Q: The target is the SpoIIAA-like protein from Neolewinella agarilytica.

Target sequence: MLIIDTSKDHIFRYVISGKLNAGDLTRYYCELEKQYQRKGRLAILVTVSAFRGYANPKALRVFLLNEYKLLSRVSHYAAVSDQSWFITAIRCLNFFLPHIRLRSFKPDQLAEAEDWLHKQTPGNSDTL

Starting minibinder: SPEMRIVYALAAYIALMNGKFPPKFPKFVKYAKNKSAEEALEYLIDLVEKNFEEDEEEEELLKQ

Here is the predicted structure of the unmutated complex.
């Protein structure tokens, strides 16, 4: 399951749970492209609950092809999760990709994650 | 290169998600050393697609 919310401000918010299929990911990357065209560098907030990966090889292909392009366009990425493998994956991404400010937060720290993104990207928060 | 760093990050993400990080990731790194980022990405995609469909059979062979 993938839920997207771009209606509040410049922060691209999404929630993932269960397994993601190719349709979910195609919709996700389409919305991210729209946000990038409107706002430039991406500030992303993901909320992860029982996330179990990808439904099939087609979904993985969509993910890999599009994420390769996306990760060069992200400036800030906040992850709210208590899943240990996902937190470890965020730490690995942070190690390889020093140009992105990647932070992980506990589920009860959603407000802290929001605050961190707003403080780090104030120019984009000036939304007109 | 920055592009190759992205490919390595994605490979690590996939390995952690599957719980097979040590055996699969070092093999990928050895292959990718002399490749462009785009070539390494295509290899990662092929590896992931094959392992997703053949994962049970390969694991069984490795256990023997």
């Amino acid at each position: 399951m993938l839920i997207i919310d771009t209606s509040k401000d410049h922060i691209f918010r999404y929630v993932i749970s269960g397994k993601l299929n190719a349709g979910d990911l195609t919709r996700y990357y389409c919305e991210l492209e729209k946000q990038y065209q409107r706002k430039g560098r991406l500030a992303i907030l993901v909320t992860v609950s029982a996330f179990r990966g990808y439904a099939n090889p087609k979904a993985l292909r969509v993910f890999l092809l599009n994420e390769y392009k996306l990760l060069s366009r992200v400036s800030h990425y906040a992850a709210v999760s208590d899943q240990s493998w996902f937190i470890t994956a965020i730490r690995c991404l942070n190690f390889f990709l020093p140009h992105i400010r990647l932070r992980s937060f506990k589920p009860d720290q959603l407000a802290e994650a929001e605050d961190w993104l707003h403080k780090q990207t104030p120019g984009n928060s000036d939304t007109l | 290169s920055p592009e190759m760093r992205i490919v390595y990050a994605l490979a690590a993400y996939i390995a952690l998600m599957n719980g097979k990080f040590p055996p699969k990731f070092p093999k990928f790194v050895k292959y990718a050393k002399n490749k462009s980022a785009e070539e390494a990405l295509e290899y990662l995609i092929d590896l992931v697609e094959k392992n997703f469909e053949e994962d049970e059979e390969e694991e069984e062979l490795l256990k023997q």

All structures here are computed, and every verdict on binding is a prediction rather than a measurement.

Q: In the binder, R5 on helix 1 grazes the target's F96, L97 and P98, and L44 on helix 3 rests against its L64. Is R5Q/L44W predicted to increase binding, decrease it or leave it unchanged?

A: Decrease it, so the starting design remains the parent. Q5 still grazes F96 and L97, but W44 finds no steady partner, and binder L41 also leaves target L64. Tryptophan may be too bulky here.

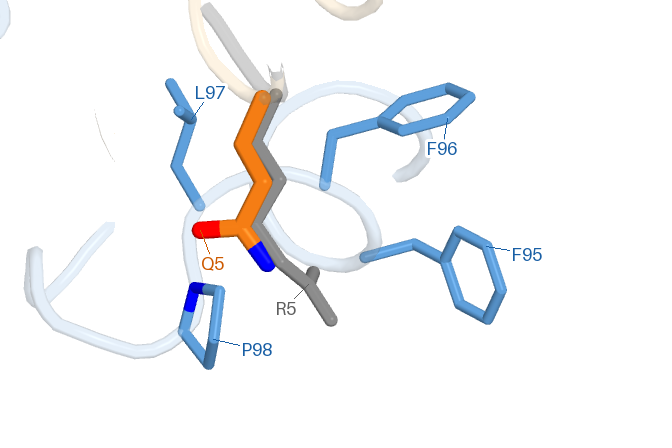
R5Q near target F96 and L97, with the old side chain gray, the new one orange and target residues blue. These views use one predicted model apiece and draw its polar contacts as dashes; some don't hold up in repeat predictions, and the text doesn't count them.

Q: A15 has no steady target contact, M17 touches target Y54 and W85, and V48 touches L60 and L64. Would A15F/M17Q/V48A improve on the parent?

A: Yes, a predicted improvement, and it becomes the parent. Q17 keeps methionine's partners, adds target F51 and hydrogen bonds to Y54, while binder Y13 loses its bond to that residue. A48 retains only target L60, and F15 makes no steady contact. No single mutation can be credited.

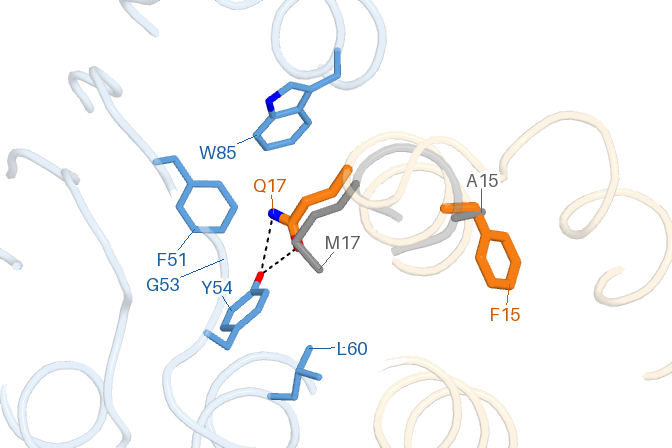
M17Q and A15F, with target F51, Y54 and W85.

Q: I6 touches target Y68, L71, S72 and L97; I14 touches F63 and L64; L16 touches T88, A89 and C92. E53 has no steady partner. True or false: I6R/I14V/L16H/E53L boosts predicted affinity.

A: False; it stays about level, and the parent stands. R6 trades target L97 for a hydrogen bond to S72, V14 loses F63, H16 keeps leucine's partners, and L53 reaches P57. Gains and losses may cancel.

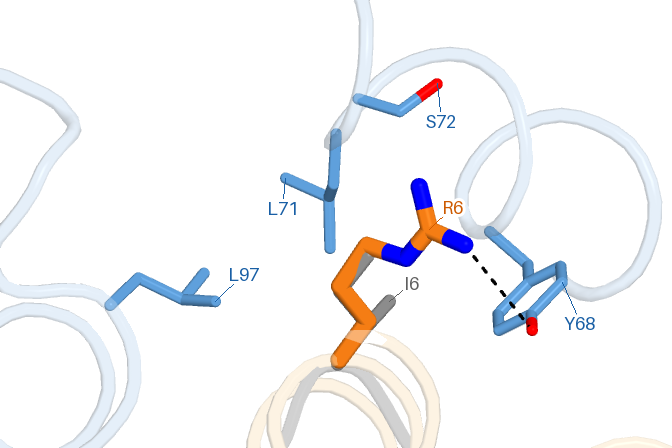
I6R beside target Y68, L71, S72 and L97.

Q: Neither K27, on helix 2, nor E53, on helix 3, steadily touches the target. Is K27Q/E53L a gain or a loss?

A: A predicted gain, and the new parent. L53 meets target P57, and binder E49 settles against target R61. Leucine plausibly suits proline's nonpolar ring, though Q27, still without a contact, may contribute.

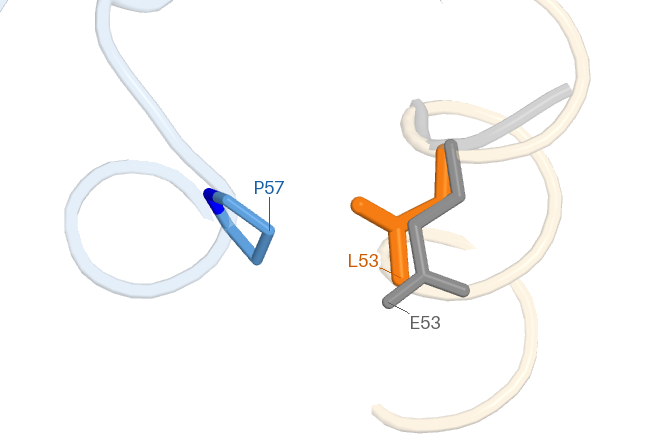
E53L beside target P57.

Q: A12 skims target C92 and F96, I14 lies against F63 and L64, and A37 meets Y68. How does A12N/I14H/A37R affect predicted binding?

A: It decreases sharply, and the mutations are dropped. The binder cannot be placed with confidence, so its new contacts are unknown. Bringing polar groups to these largely nonpolar surfaces is a plausible cause.

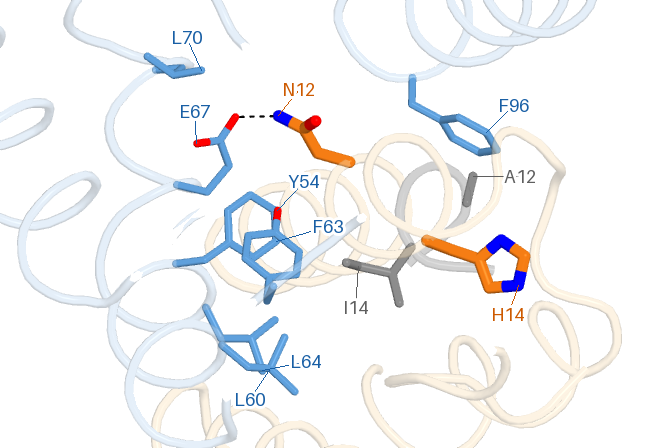
I14H and A12N, with target F63, L64 and F96.

Q: A12 only brushes target C92 and F96, and L41 leans on Y68. Would A12L/L41I be an improvement?

A: No, a predicted setback, so the parent stays. L12 engages both neighbors and I41 keeps Y68, but binder L16 loses target C92 and binder L10 loses target L64. The larger residue at 12 may crowd existing packing.

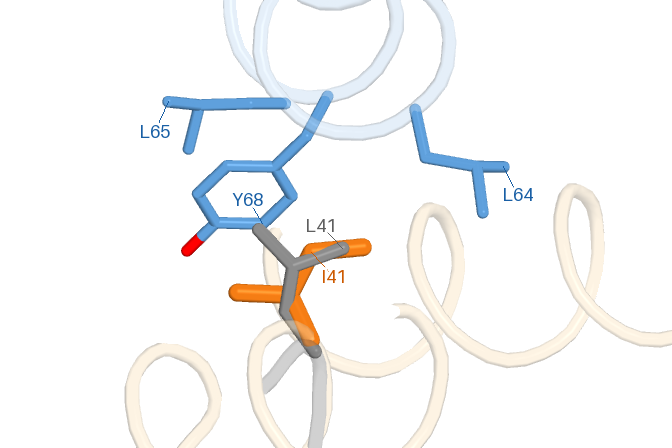
L41I with target L64, L65 and Y68.

Q: Y13 sits among target F63, W85, F86 and A89. L41 touches Y68, and F52 covers Y54, N56, P57 and L60. True or false: Y13F/L41K/F52Q raises affinity.

A: False; predicted affinity falls, and the parent is kept. F13 and K41 retain the old partners. Q52 hydrogen bonds to target Y54's backbone but loses L60. Giving up hydrophobic side chains at 41 and 52 may be the cost.

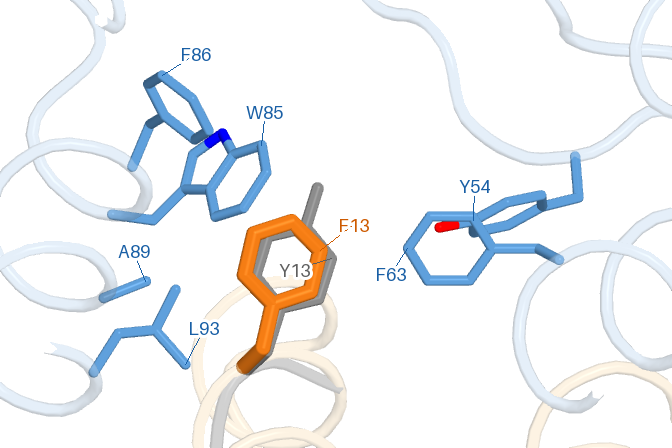
Y13F among target F63, W85, F86 and A89.

Q: E3 and A37 both touch target Y68, Y13 occupies that same aromatic cluster, and P26 has no steady contact. Is E3N/Y13F/P26L/A37P a gain or a loss?

A: A predicted gain, and it takes over as parent. F13 adds target L93, and binder I14 shifts from target L64 to Y54 and L60. N3 keeps Y68, P37 only grazes it, and L26 has no steady partner. The packing may fit better overall, but Y13F also appeared in the last, weaker variant.

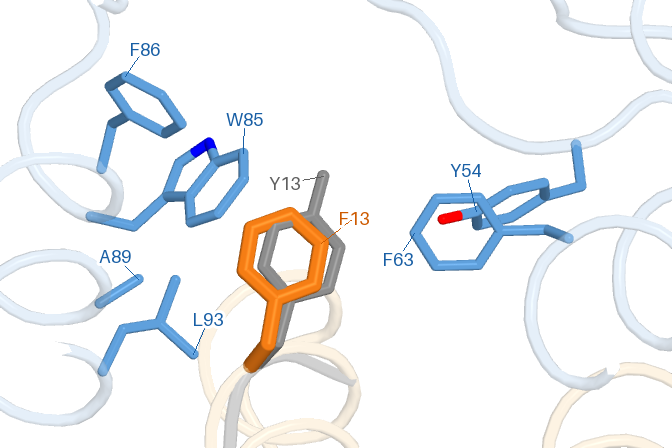
Y13F with target F63, W85, F86 and L93.

Q: F13 nestles in the target's aromatic cluster and P37 grazes Y68. E42 and E49 form salt bridges with target R61, and E49 also touches P57. What does F13S/P37M/E42Y/E49R do to predicted binding?

A: It decreases greatly, so nothing carries forward. S13 retains only target A89, and binder L16 loses target T88 and A89. M37 meets Y68, Y42 meets L65 and R49 keeps P57, but the salt bridges vanish. Emptying a hydrophobic pocket and placing a positive charge near R61 are both likely costs.

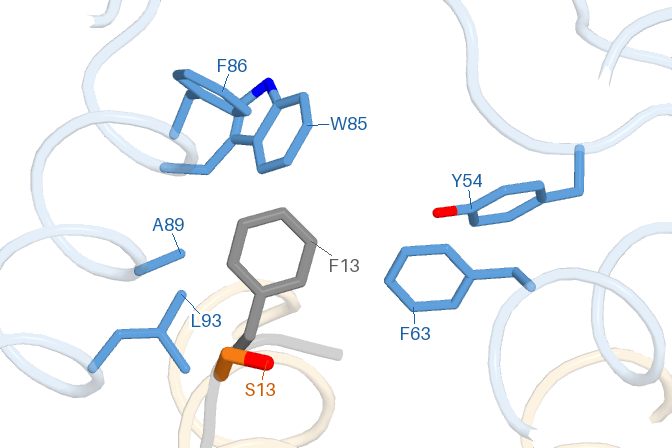
F13S among target F63, W85, F86 and A89.

Q: V7 touches target Y68, A9 touches F96 and L97, and A48 touches L60. Would V7L/A9F/A48F improve the binder?

A: No, a large predicted setback, leaving the parent in place. L7 keeps Y68, F9 trades F96 for L71 and L93, and F48 adds Y54. Binder I14 loses target Y54 and L60, and F13 loses A89. Rings replacing alanines probably disrupt a close fit.

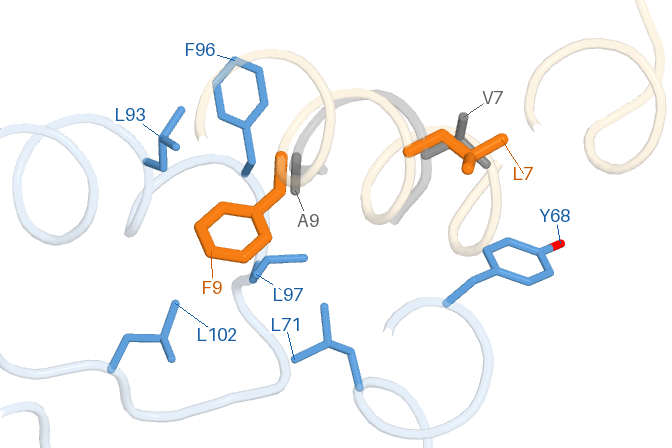
A9F and V7L, with target Y68, L71, L93, F96 and L97.

Q: F13 contacts target F63, W85, F86, A89 and L93, and E38 hydrogen bonds to Y68. True or false: F13Y/E38D boosts affinity.

A: False; predicted affinity is about level, and the parent stays. Y13 loses only L93, while the shorter D38 merely grazes Y68. Either ring seems acceptable at 13, and that hydrogen bond appears dispensable.

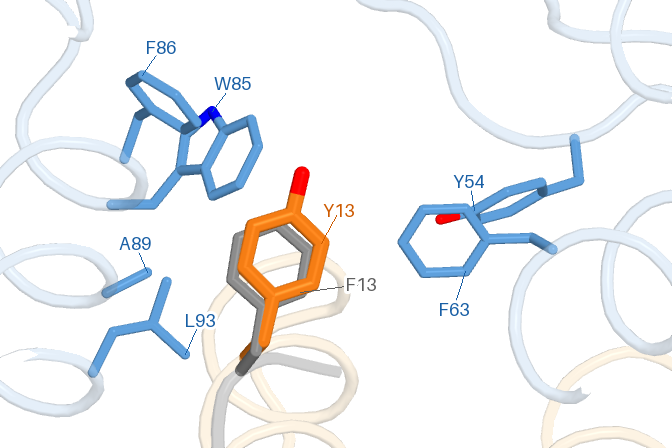
F13Y among target F63, W85, F86 and L93.

Q: R5 skims target F95, F96 and L97, while L10 lies against E67, Y68 and L71. Is R5L/L10V a gain or a loss?

A: A predicted loss, so it is set aside. L5 remains peripheral and V10 keeps only E67. Binder E38 and L44 also lose target Y68 and L64, respectively. Valine is probably too short to span leucine's site.

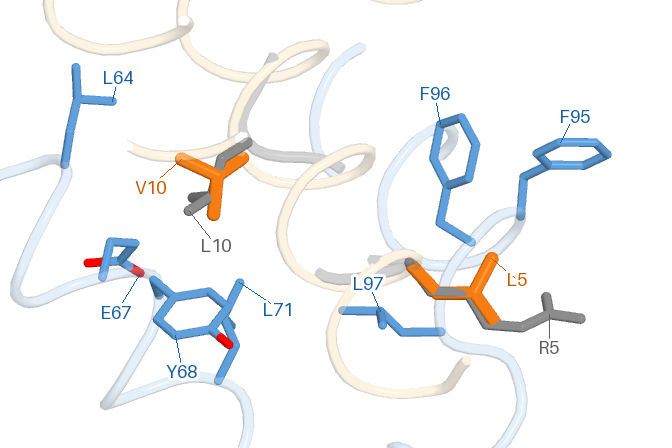
L10V and R5L, with target E67, Y68, L71 and F96.

Q: Q17 touches target F51, Y54 and W85 and hydrogen bonds to Y54. V29 and D55 have no steady partners. How does Q17L/V29A/D55V affect predicted binding?

A: It is essentially unchanged, as is the parent. L17 touches target G53, Y54 and W85, while A29 and V55 remain without steady contacts. Nonpolar packing may substitute for glutamine's hydrogen bond.

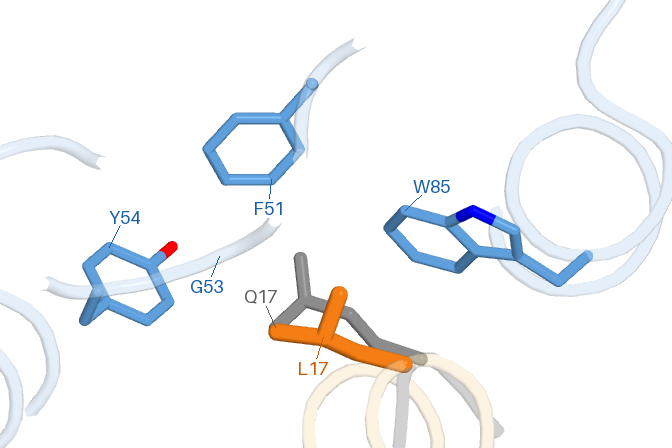
Q17L beside target F51, G53, Y54 and W85.

Q: Q17 has those same partners, F52 touches target Y54, N56 and P57, and L53 touches P57. Would Q17L/F52Y/L53K be an improvement?

A: No, a lateral change in the predictions, so the parent holds. L17 again packs without the hydrogen bond, and K53 still reaches P57. Y52 keeps N56 and P57 and hydrogen bonds to the target's backbone at Y54, A55 and N56. Those bonds bring no net gain, perhaps because they replace bonds to water.

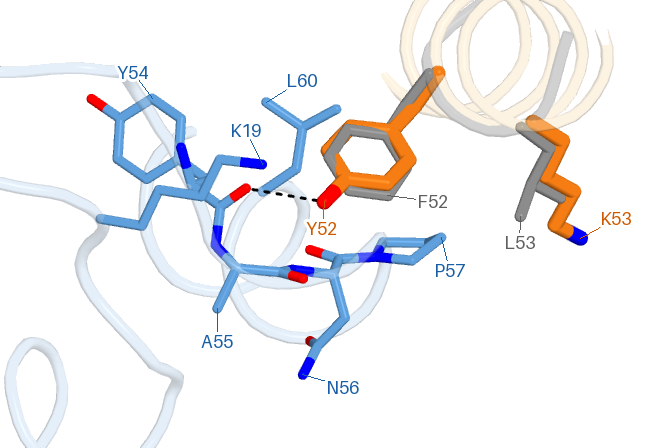
F52Y and L53K, with target Y54, A55, N56 and P57.

Q: F13 fills the target's aromatic cluster, E42 pairs with R61, F52 covers Y54, N56 and P57, and L53 meets P57. True or false: F13M/E42V/F52I/L53V raises affinity.

A: False; predicted affinity drops, and the parent remains. M13 keeps only target F63 and L93, I52 touches P57 and L60, and V42 and V53 have no steady partners. Binder D46 also loses its salt bridge to target R61. Losing the rings may matter, though their effect is not isolated.

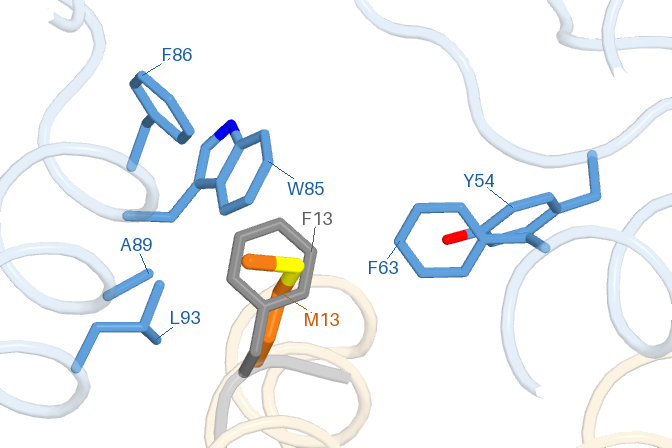
F13M among target F63, W85, F86 and L93.

Q: I14 touches target Y54, L60 and F63, and P37 brushes Y68. Is I14F/P37V a gain or a loss?

A: A predicted loss, and it is not kept. V37 rests against Y68, but binder E38 loses its hydrogen bond there, and F14 retains only target L60. A ring may fit poorly where branched isoleucine sat.

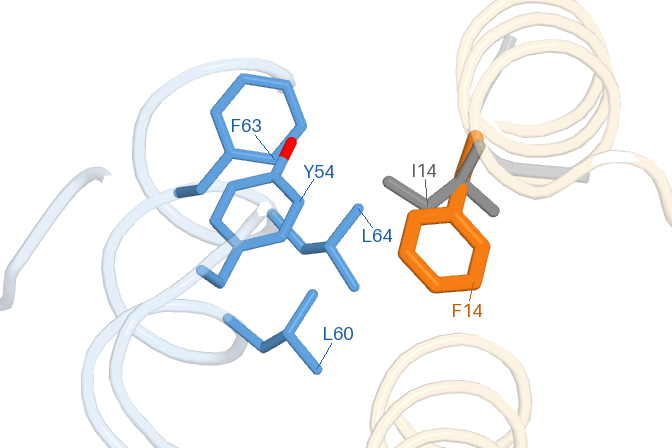
I14F with target Y54, L60, F63 and L64.

Q: E42 forms a salt bridge with target R61, and L53 touches P57. What does E42S/L53I do to predicted binding?

A: It stays about the same, and the parent is retained. I53 keeps P57, while S42 has no steady contact. The lost bridge may be redundant, since binder D46 and E49 also pair with target R61.

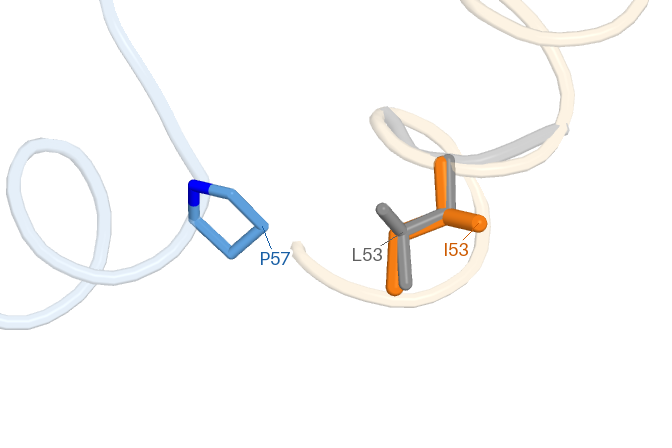
L53I beside target P57.

Q: Which design comes out best overall?

A: The E3N/Y13F/P26L/A37P variant, which also inherits A15F/M17Q/V48A and K27Q/E53L. It is predicted to bind far better than the start, with a confidently modelled interface.

Final sequence: SPNMRIVYALAAFIFLQNGKFPPKFLQFVKYAKNKSPEEALEYLIDLAEKNFLEDEEEEELLKQ

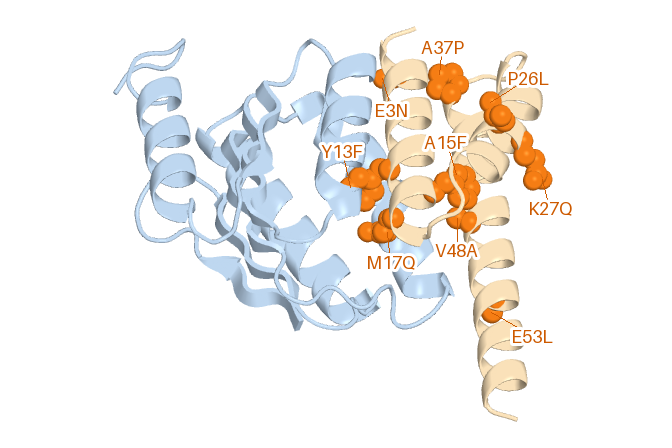
The final complex, with the target pale blue, the binder pale orange and side chains that differ from the start as orange spheres.

Q: What does this target want from a binder?

A: The predictions favor closely fitted hydrophobic packing from helices 1 and 3, although mutations came in groups, so individual preferences are inferred. On helix 1, they favor phenylalanine or tyrosine at 13 against target F63, W85 and F86, leucine at 10 against Y68 and L71, and isoleucine or valine at 14. Binder I6 and L16 extend the packing, with some tolerance for polar replacements. Glutamine or leucine suits 17, beside target Y54 and W85.

On helix 3, they favor L41, L44 and I45 along the target's L64, L65 and Y68, and an aromatic ring at 52 beside N56 and P57. Leucine, isoleucine or lysine at 53 can reach P57. Acidic residues complement target R61, though the one at 42 seems dispensable.

The predictions disfavor enlarging the alanines at 9 and 12, placing bulky rings at 14, 44 or 48, shortening 10, and removing the ring at 13 or 52. A positive charge at 49, facing target R61, also looks best avoided.